# Reading a Two-Helix Binder Against Ribosome-Binding Factor A

The target is ribosome-binding factor A from an alphaproteobacterium, possibly one domain of the full protein.

Target sequence: MVNNFDYKINSKSKNNSTKSQRQLRVGEELRHLISNALLRESFYDQIIENNTITVTEVNVSPDLKNAKVYIMPLGGENKLEVLDSLNKSNGRIKKLISSNINLRQIPKLQFKIDETFEYAKKIENILQKIKK

Starting binder, 73 residues: HEEEEEEEEEEEEKERYIKMLEFLLKEYQEAQKELFEAVKSGSSVVPDDVNKAYRNAFKKLKKALKKLEKFEQ

Modelled complex:
């Protein structure tokens, strides 16, 4: 019955006016292209080949020259090894996606770990401590 | 006594925050489960709507957690 949170976050999920529709479109296109490359192509790298790597978000800079690529290995294991292997394969990934993207310039890719996937355990621990 | 009333108000506010966090955590876990099921189906490309729902649930939970840290002292 009671939603008496005066400080309740009343913000809608909305497109931030600081990102253009082109940034958003390019980011989503890159997410799909990079995901397909990781799934379907050979990298001759056992770390990449033996892990299911999810691309969860791609943030493209306003000038479309840089892209932050957030990834997570399924199950959350080998995160640092996967990140290292992706950075070493950066050039091959750019080459694979360049044949399928309609851009004059492919953004520079910077791979980052998506830390959101294990956040639930952190919150459960905090709730357990607060409830005492 | 005024001290006792302040302690009761703080405890009630903390309880409201805890209930809000539990609700948001459940939404986040449900969105995460849907995302993992999409990935396990053999597609590494997470559907746009599933990924957006997961990200929105995470943002709400993170905001709520930051407000709660005010009560931890």
């Amino acid at each position: 019955m009671v939603n008496n949170f005066d400080y309740k976050i009343n913000s809608k999920s909305k497109n931030n006016s600081t990102k253009s529709q082109r940034q958003l479109r390019v980011g989503e296109e890159l997410r799909h292209l990079i995901s397909n490359a990781l799934l379907r192509e050979s990298f001759y790298d056992q770390i990449i080949e033996n892990n299911t790597i999810t691309v969860t978000e791609v943030n493209v800079s306003p000038d479309l020259k840089n892209a932050k690529v957030y990834i997570m290995p399924l199950g959350g294991e080998n995160k640092l090894e996967v990140l290292d292997s992706l950075n070493k394969s950066n050039g091959r990934i750019k080459k694979l996606i360049s044949s399928n993207i309609n851009l004059r310039q492919i953004p520079k890719l910077q791979f980052k770990i998506d830390e959101t996937f294990e956040y639930a355990k952190k919150i459960e621990n905090i709730l357990q401590k607060i409830k005492k | 006594h005024e001290e006792e009333e302040e302690e009761e108000e703080e405890e009630e506010e903390k309880e409201r925050y805890i209930k809000m966090l539990e609700f948001l955590l459940k939404e986040y876990q449900e969105a995460q489960k849907e995302l993992f099921e999409a990935v396990k189906s053999g597609s590494s490309v997470v559907p746009d709507d599933v990924n957006k729902a997961y990200r929105n649930a995470f943002k709400k939970l993170k905001k709520a957690l930051k407000k709660l840290e005010k009560f931890e002292q």

The structures and binding changes described here are all a computational model's predictions, not observations, and whether any of these designs really binds is unknown.

## The middle of helix 1 and the start of helix 2

The first mutant carried Gln32His + Pro47Ile. In the starting design, which served as the first template, Gln32 sat on helix 1 and its side chain hydrogen-bonded to the backbone of the target's Phe117. Pro47, near the start of helix 2, made only slight contact with the target's Arg31. The pair was predicted to boost binding by a large margin, and the mutant became the new template. His32 now lay against the target's Met72 and Phe117, Ile47 reached the target's Leu39, and the whole binder shifted somewhat. More nonpolar contact at both sites is a plausible reason, but the two mutations were never separated.

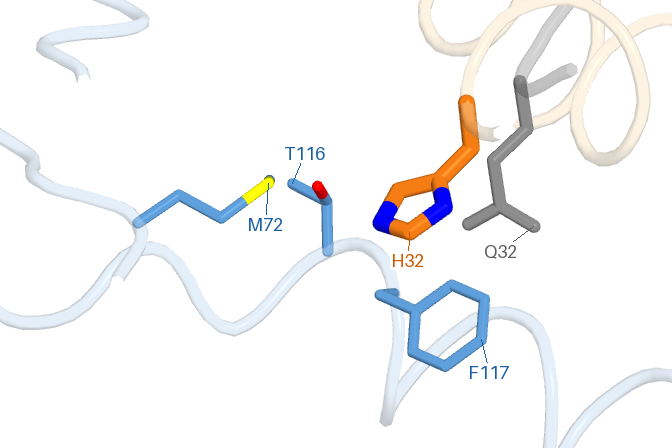
Close-up of Gln32His, with the old side chain in gray, the new one in orange and the target's Met72, Thr116 and Phe117 in blue. The close-ups each come from a single predicted structure, whose polar contacts are dashed; some don't hold up in repeat predictions, and the text doesn't count them.

The next mutant combined Leu24His + Asn51Glu. Leu24, on helix 1, had no steady contact with the target. Asn51, on helix 2, packed on the target's Thr56 and hydrogen-bonded to its backbone through the side chain. Computed binding went down sharply, so the template stayed as it was. The model could not place this mutant reliably, so its new contacts cannot be read. One likely factor is that the negatively charged Glu51 was a poor stand-in for the neutral amide of asparagine, though Leu24His may have contributed.

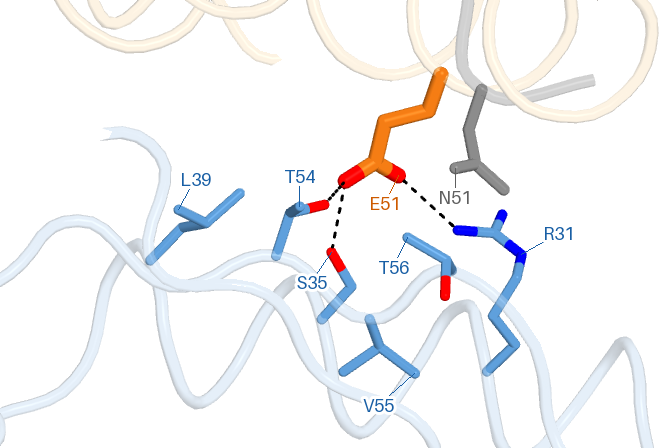
Close-up of Asn51Glu, with the target's Arg31, Ser35, Leu39, Thr54, Val55 and Thr56.

Leu25Met + Arg55Ala came next. Leu25, on helix 1, packed on the target's Ala120 and Glu124. Arg55, on helix 2, formed salt bridges with two target acids, Glu28 and Glu57. This mutant was a poorer predicted binder than the template and was set aside. Met25 touched more of the target than leucine had, adding Phe117 and Lys121, while Ala55 rested only against the target's Arg31. The binder also settled in a different pose. The loss of arginine's positive charge beside two acids probably mattered, since alanine cannot form a salt bridge.

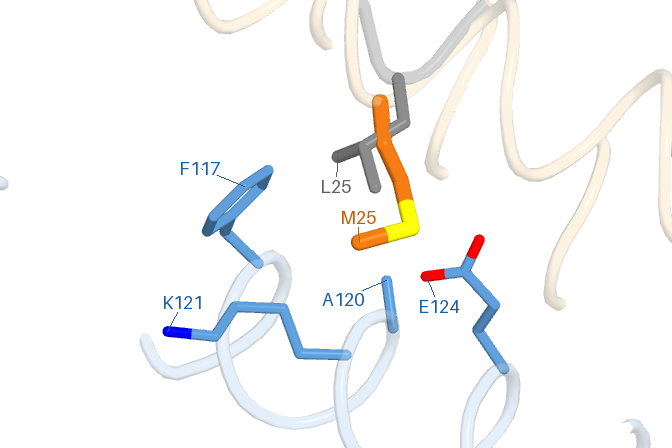
Close-up of Leu25Met, with the old binder laid onto the new pose and the target's Phe117, Ala120, Lys121 and Glu124 shown.

## The Phe117 patch and the end of helix 1

Three mutations on helix 1 were then made together: Glu13Met + Gln29Phe + Phe36Lys. Glu13 had no steady contact with the target, Gln29 hydrogen-bonded to the target's Glu124, and Phe36 packed on the target's Leu74. The mutant was expected to enhance affinity greatly, and it replaced the template. Phe29 now covered the target's Phe117, Ala120, Lys121 and Glu124. Lys36 still packed on Leu74, and Met13 touched nothing steadily. After a shift in pose, the binder's Leu25 gained the target's Ile123 and its Leu35 gained Met72. The broad nonpolar ring at position 29 is the likeliest contributor, but no variant isolated it.

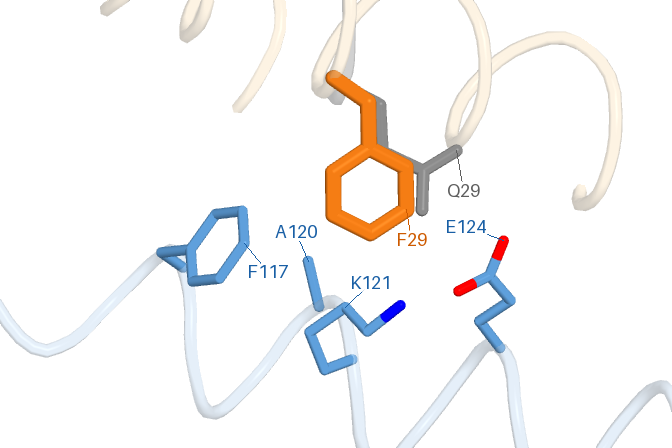
Close-up of Gln29Phe, with the target's Phe117, Ala120, Lys121 and Glu124.

The following mutant was Leu35Tyr + Arg55Ile + Leu68His. In the template, Leu35 packed on the target's Met72. Arg55 held a salt bridge with the target's Glu28, despite lying near the like-charged Arg31, and Leu68 had no steady target contact. The combination was predicted to weaken binding severely, and the template was kept. Tyr35 turned to the target's Thr54 and Leu74, Ile55 met only Arg31, and His68 remained without a partner. The binder's Tyr28 also lost its contacts with the target's Thr116 and its hydrogen bond to the backbone of Phe117. Losing the charge at position 55 may be part of the cause, as isoleucine cannot pair with Glu28.

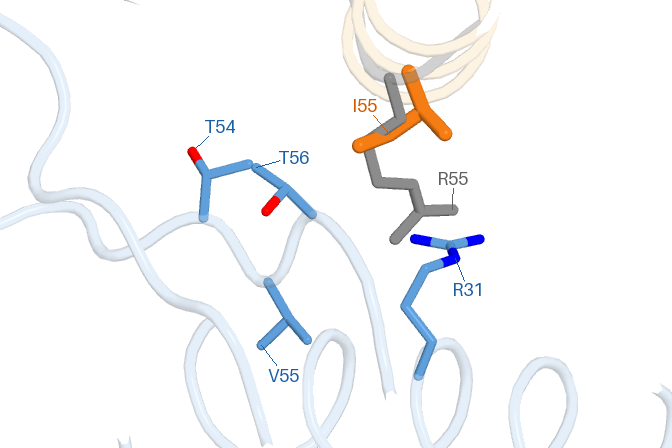
Close-up of Arg55Ile, with the old binder laid onto the new pose and the target's Arg31, Thr54, Val55 and Thr56 shown.

Phe29Leu + Tyr54Val + Phe58Tyr tested three aromatic positions at once. Phe29 had its four contacts around the target's Phe117. Tyr54, on helix 2, packed on the target's Thr56 and Met72 and hydrogen-bonded to Thr116, while Phe58, one turn further along, packed on Thr116 and Tyr119. Affinity was expected to be reduced, by a plain but not extreme amount, and the template stood. Leu29 kept only Phe117, Val54 had no steady contact, and Tyr58 held the same two neighbors as phenylalanine had. The smaller side chains at 29 and 54 probably left part of the target surface uncovered.

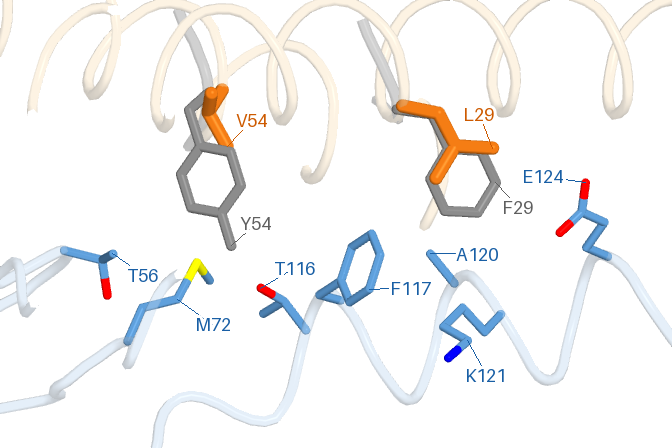
Close-up of Phe29Leu and Tyr54Val, with the target's Thr56, Met72, Thr116, Phe117, Ala120, Lys121 and Glu124.

## The face from Thr116 to Lys131

The next mutant carried Tyr28Asn + Phe58Met + Glu72Lys. Tyr28 was a busy residue on helix 1: it packed on the target's Thr116, Phe117 and Ala120, and it hydrogen-bonded to Thr116 and to the backbone of Phe117. Phe58 packed on Thr116 and Tyr119, and Glu72 had no steady target contact. The model predicted that this mutant would diminish binding by a wide margin, and the template was unchanged. Asn28 made no steady contact, Met58 kept Thr116 but not Tyr119, and Lys72 stayed free. The likely reason is that asparagine is too short and lacks the aromatic ring that had covered this patch.

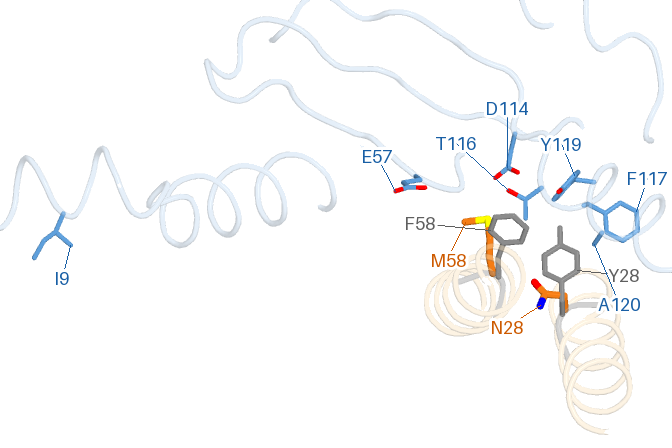
Close-up of Tyr28Asn and Phe58Met, with the target's Ile9, Glu57, Asp114, Thr116, Phe117, Tyr119 and Ala120.

Leu25Pro + Glu69Ser followed. Leu25 packed on the target's Ala120, Ile123 and Glu124, whereas Glu69, late in helix 2, had no steady contact. Here too computed binding went down by a large amount, and the template remained. No reliable pose was found, so there were no new contacts to interpret. Proline disrupts helices, and one placed in the middle of helix 1 probably disturbed far more than its own contacts.

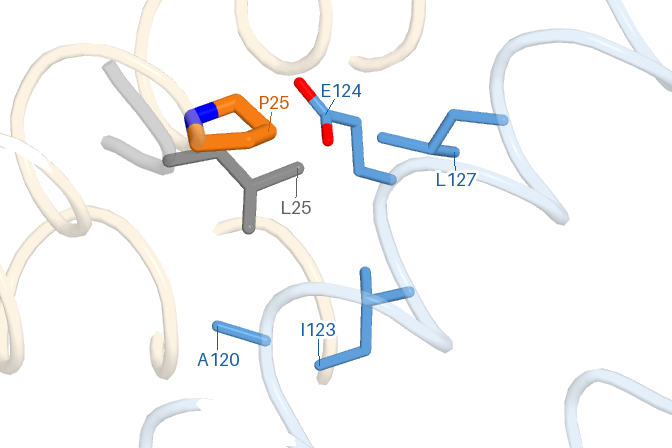
Close-up of Leu25Pro, laid onto the earlier design's pose, with the target's Ala120, Ile123, Glu124 and Leu127.

The same leucine changed differently in Leu25Met + Lys36Val + Tyr54Glu. Leu25 and Tyr54 had the contacts already described, and Lys36 packed on the target's Leu74. The mutant was a much poorer predicted binder, and the template was retained. Met25 touched the same three target residues as leucine, and Val36 still met Leu74, but Glu54 had no steady contact. The binder's Tyr28 also lost its hydrogen bonds to Thr116 and to the backbone of Phe117. Replacing the aromatic ring at 54 with a charged group is the most plausible source of the loss, though it was not tested alone.

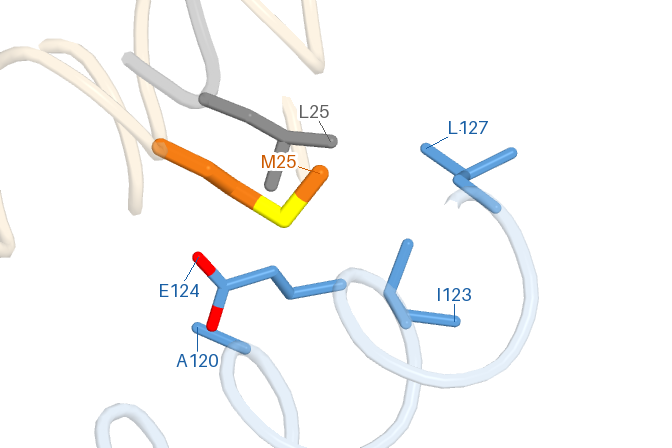
Close-up of Leu25Met, with the target's Ala120, Ile123, Glu124 and Leu127.

Glu22Ser + Leu68Ile + Glu69Asp moved to the outer part of this face. Glu22, on helix 1, formed a salt bridge with the target's Lys131, while Leu68 and Glu69 had no steady contacts. Predicted binding was essentially unchanged, so the template was not replaced. Ser22 hydrogen-bonded to Lys131, Ile68 and Asp69 remained without partners, and the binder's Leu25 gained the target's Leu127. The polar link to Lys131 that survived may have helped to offset the lost charge.

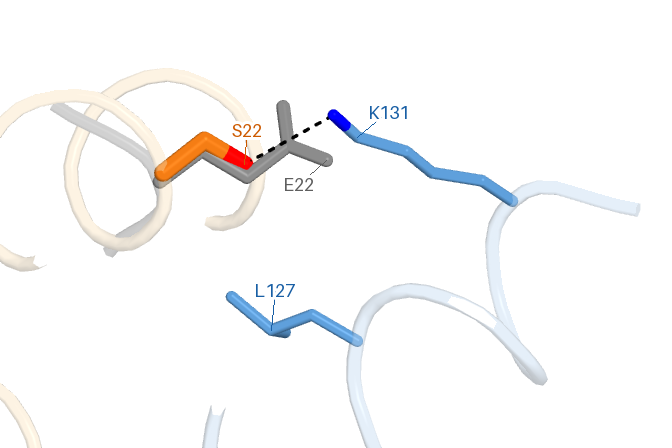
Close-up of Glu22Ser, with the target's Leu127 and Lys131.

## The Met72 to Leu74 edge and the end of helix 2

Glu5Trp + Val39Met + Leu65Phe came next. Glu5, near the start of the binder, had no steady contact. Val39, near the end of helix 1, packed on the target's Thr54 and Leu74, and Leu65, on helix 2, packed on Tyr119 and Ile123. The mutant was predicted to strengthen binding by a clear margin, and it became the template. Met39 spread over the target's Thr52, Ile53, Thr54, Met72, Pro73 and Leu74. Phe65 exchanged Tyr119 for Ile126 while keeping Ile123, and Trp5 found no steady partner. Larger nonpolar side chains at 39 and 65 may explain the gain, but the share of each is unknown.

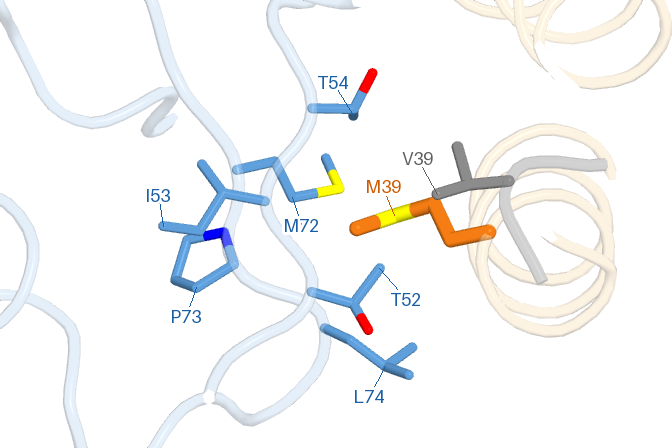
Close-up of Val39Met, with the target's Thr52, Ile53, Thr54, Met72, Pro73 and Leu74.

In Ser44Leu + Lys63Ala, both mutations lay on helix 2. Ser44 was only lightly in touch with the target's His32, Asn36, Leu39 and Arg40, and Lys63 had no steady contact. Computed binding stayed about level, and the template was kept. Leu44 packed on the target's His32, Ser35 and Asn36, and Ala63 touched nothing. These neighbors are largely polar, which may be why a bigger nonpolar side chain brought no predicted benefit.

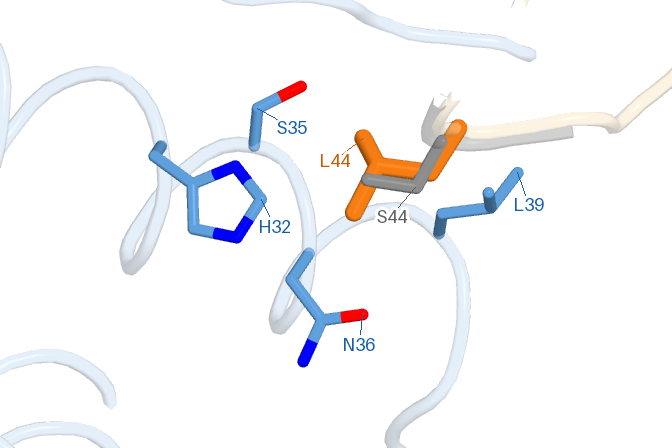
Close-up of Ser44Leu, with the target's His32, Ser35, Asn36 and Leu39.

Tyr28Ile + Phe29Tyr altered two adjacent aromatic residues. Tyr28 still had its packing and hydrogen bonds around the target's Thr116 and Phe117, and Phe29 still covered Phe117, Ala120, Lys121 and Glu124. The double mutant was expected to reduce affinity to a moderate degree, leaving the template in place. Ile28 merely grazed Ala120. Tyr29 packed on Phe117 and Glu124 and gained a hydrogen bond to Glu124, but gave up Ala120 and Lys121. Isoleucine has neither a ring nor a hydroxyl group, so it probably could not replace what Tyr28 had supplied.

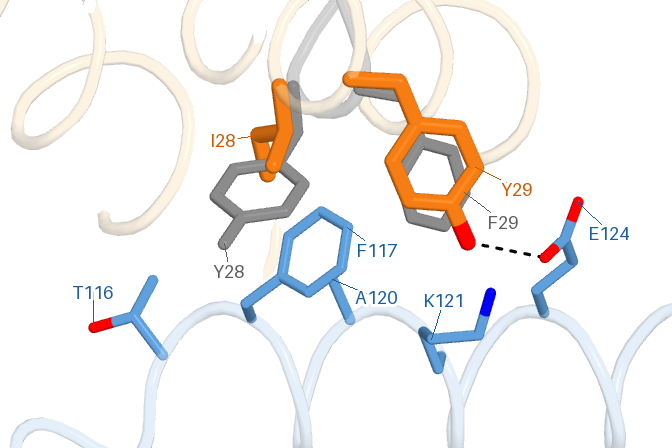
Close-up of Tyr28Ile and Phe29Tyr, with the target's Thr116, Phe117, Ala120, Lys121 and Glu124.

## The polar rim and the neighboring loops

Asp48Glu + Phe58His paired a charged position with an aromatic one. Asp48, early in helix 2, formed a salt bridge with the target's Arg31 and a hydrogen bond to its His32. Phe58 packed on Thr116 and Tyr119. Binding was predicted to weaken, and the template held its place. Glu48 had no steady contact even though it kept the negative charge. His58 packed on Thr56 and Thr116 and hydrogen-bonded to Asp114 and Thr116, but lost Tyr119, and the pose shifted. The new hydrogen bonds apparently did not make up for the contacts lost at the two positions.

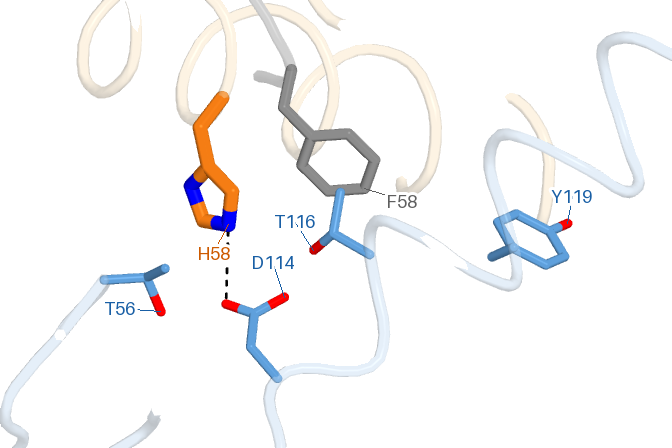
Close-up of Phe58His, with the target's Thr56, Asp114, Thr116 and Tyr119.

Glu22Asp + Ser44Leu + Lys66Glu returned to two familiar positions. Glu22 held its salt bridge with the target's Lys131, Ser44 made its light contacts, and Lys66 only brushed the target's Tyr119. The mutant was predicted to bind about as well as the template, which was therefore kept. Asp22 preserved the salt bridge, Leu44 packed on the target's His32, Ser35 and Asn36, and Glu66 had no steady contact. Keeping the acid opposite Lys131 fits with the flat result.

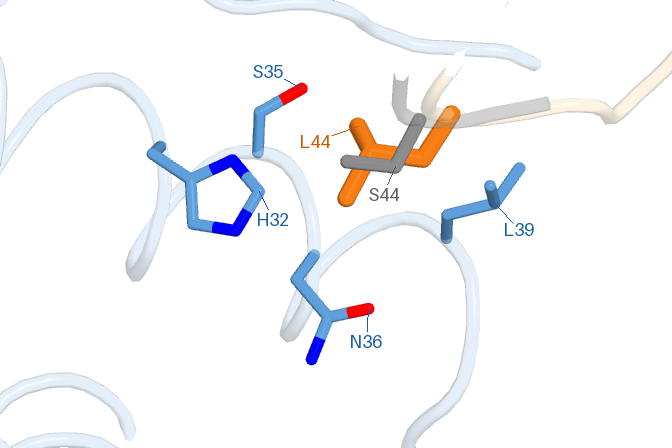
Close-up of Ser44Leu in this mutant, with the target's His32, Ser35, Asn36 and Leu39.

Lys36Asn + Met39Ala trimmed the end of helix 1. Lys36 packed on the target's Met72 and Leu74 and hydrogen-bonded to the backbone of Pro73 and Leu74, while Met39 had its six contacts along the same edge. Predicted binding hardly moved, and the template stayed. Asn36 kept only Leu74, and Ala39 barely reached Thr52 and Thr54. Elsewhere, the binder's His32 gained Met72 and its Leu35 gained Thr54. The contacts do not fully explain why so much could be lost at so little predicted cost.

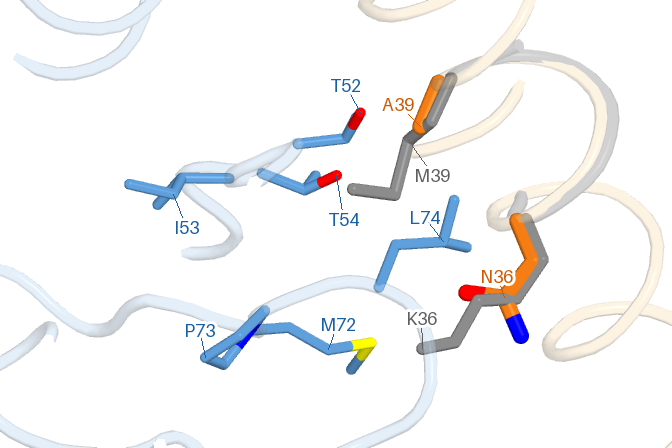
Close-up of Lys36Asn and Met39Ala, with the target's Thr52, Ile53, Thr54, Met72, Pro73 and Leu74.

The overall best design was thus the mutant that introduced Glu5Trp + Val39Met + Leu65Phe, on top of the mutations carried forward before it. It was predicted to bind far better than the starting design.

Best design: HEEEWEEEEEEEMKERYIKMLEFLLKEYFEAHKELKEAMKSGSSVVIDDVNKAYRNAFKKLKKAFKKLEKFEQ

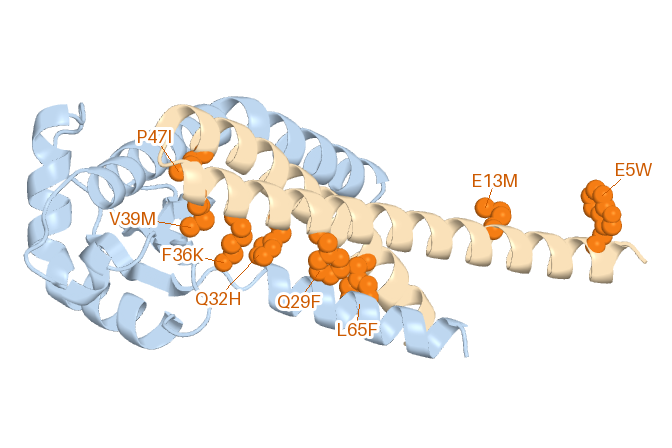
The whole final complex, with the target in pale blue, the binder in pale orange and the side chains that differ from the start as orange spheres.

## What this target wants from a binder

The predictions favor an aromatic core facing the target's Thr116, Phe117, Tyr119 and Ala120. Binder position 28 needs a tyrosine, which can both pack and hydrogen-bond; asparagine and isoleucine each appeared in weaker predicted mutants. Position 29 favors phenylalanine over leucine or tyrosine, position 54 tyrosine over valine or glutamate, and position 58 phenylalanine over tyrosine, methionine or histidine. All of these were tested in combination, so the cost of any single change remains uncertain.

Around that core, charge and polarity should match the target. Arginine at 55 suits the acidic Glu28, aspartate at 48 suits Arg31 and His32, and asparagine at 51 suits the backbone of Thr56. Position 22 is more forgiving: glutamate, aspartate and serine all kept a polar link to Lys131 at similar predicted strength.

Leucine is the safest choice at 25, although methionine's part in two weaker mutants is unclear. His32, Ile47 and Phe65 arrived with predicted gains, but none was tested alone. Positions 36, 39 and 44 look tolerant, so extra contacts there should not be counted on.

The changes to avoid are proline within helix 1, a charged side chain at 54, and small or nonaromatic replacements at 28.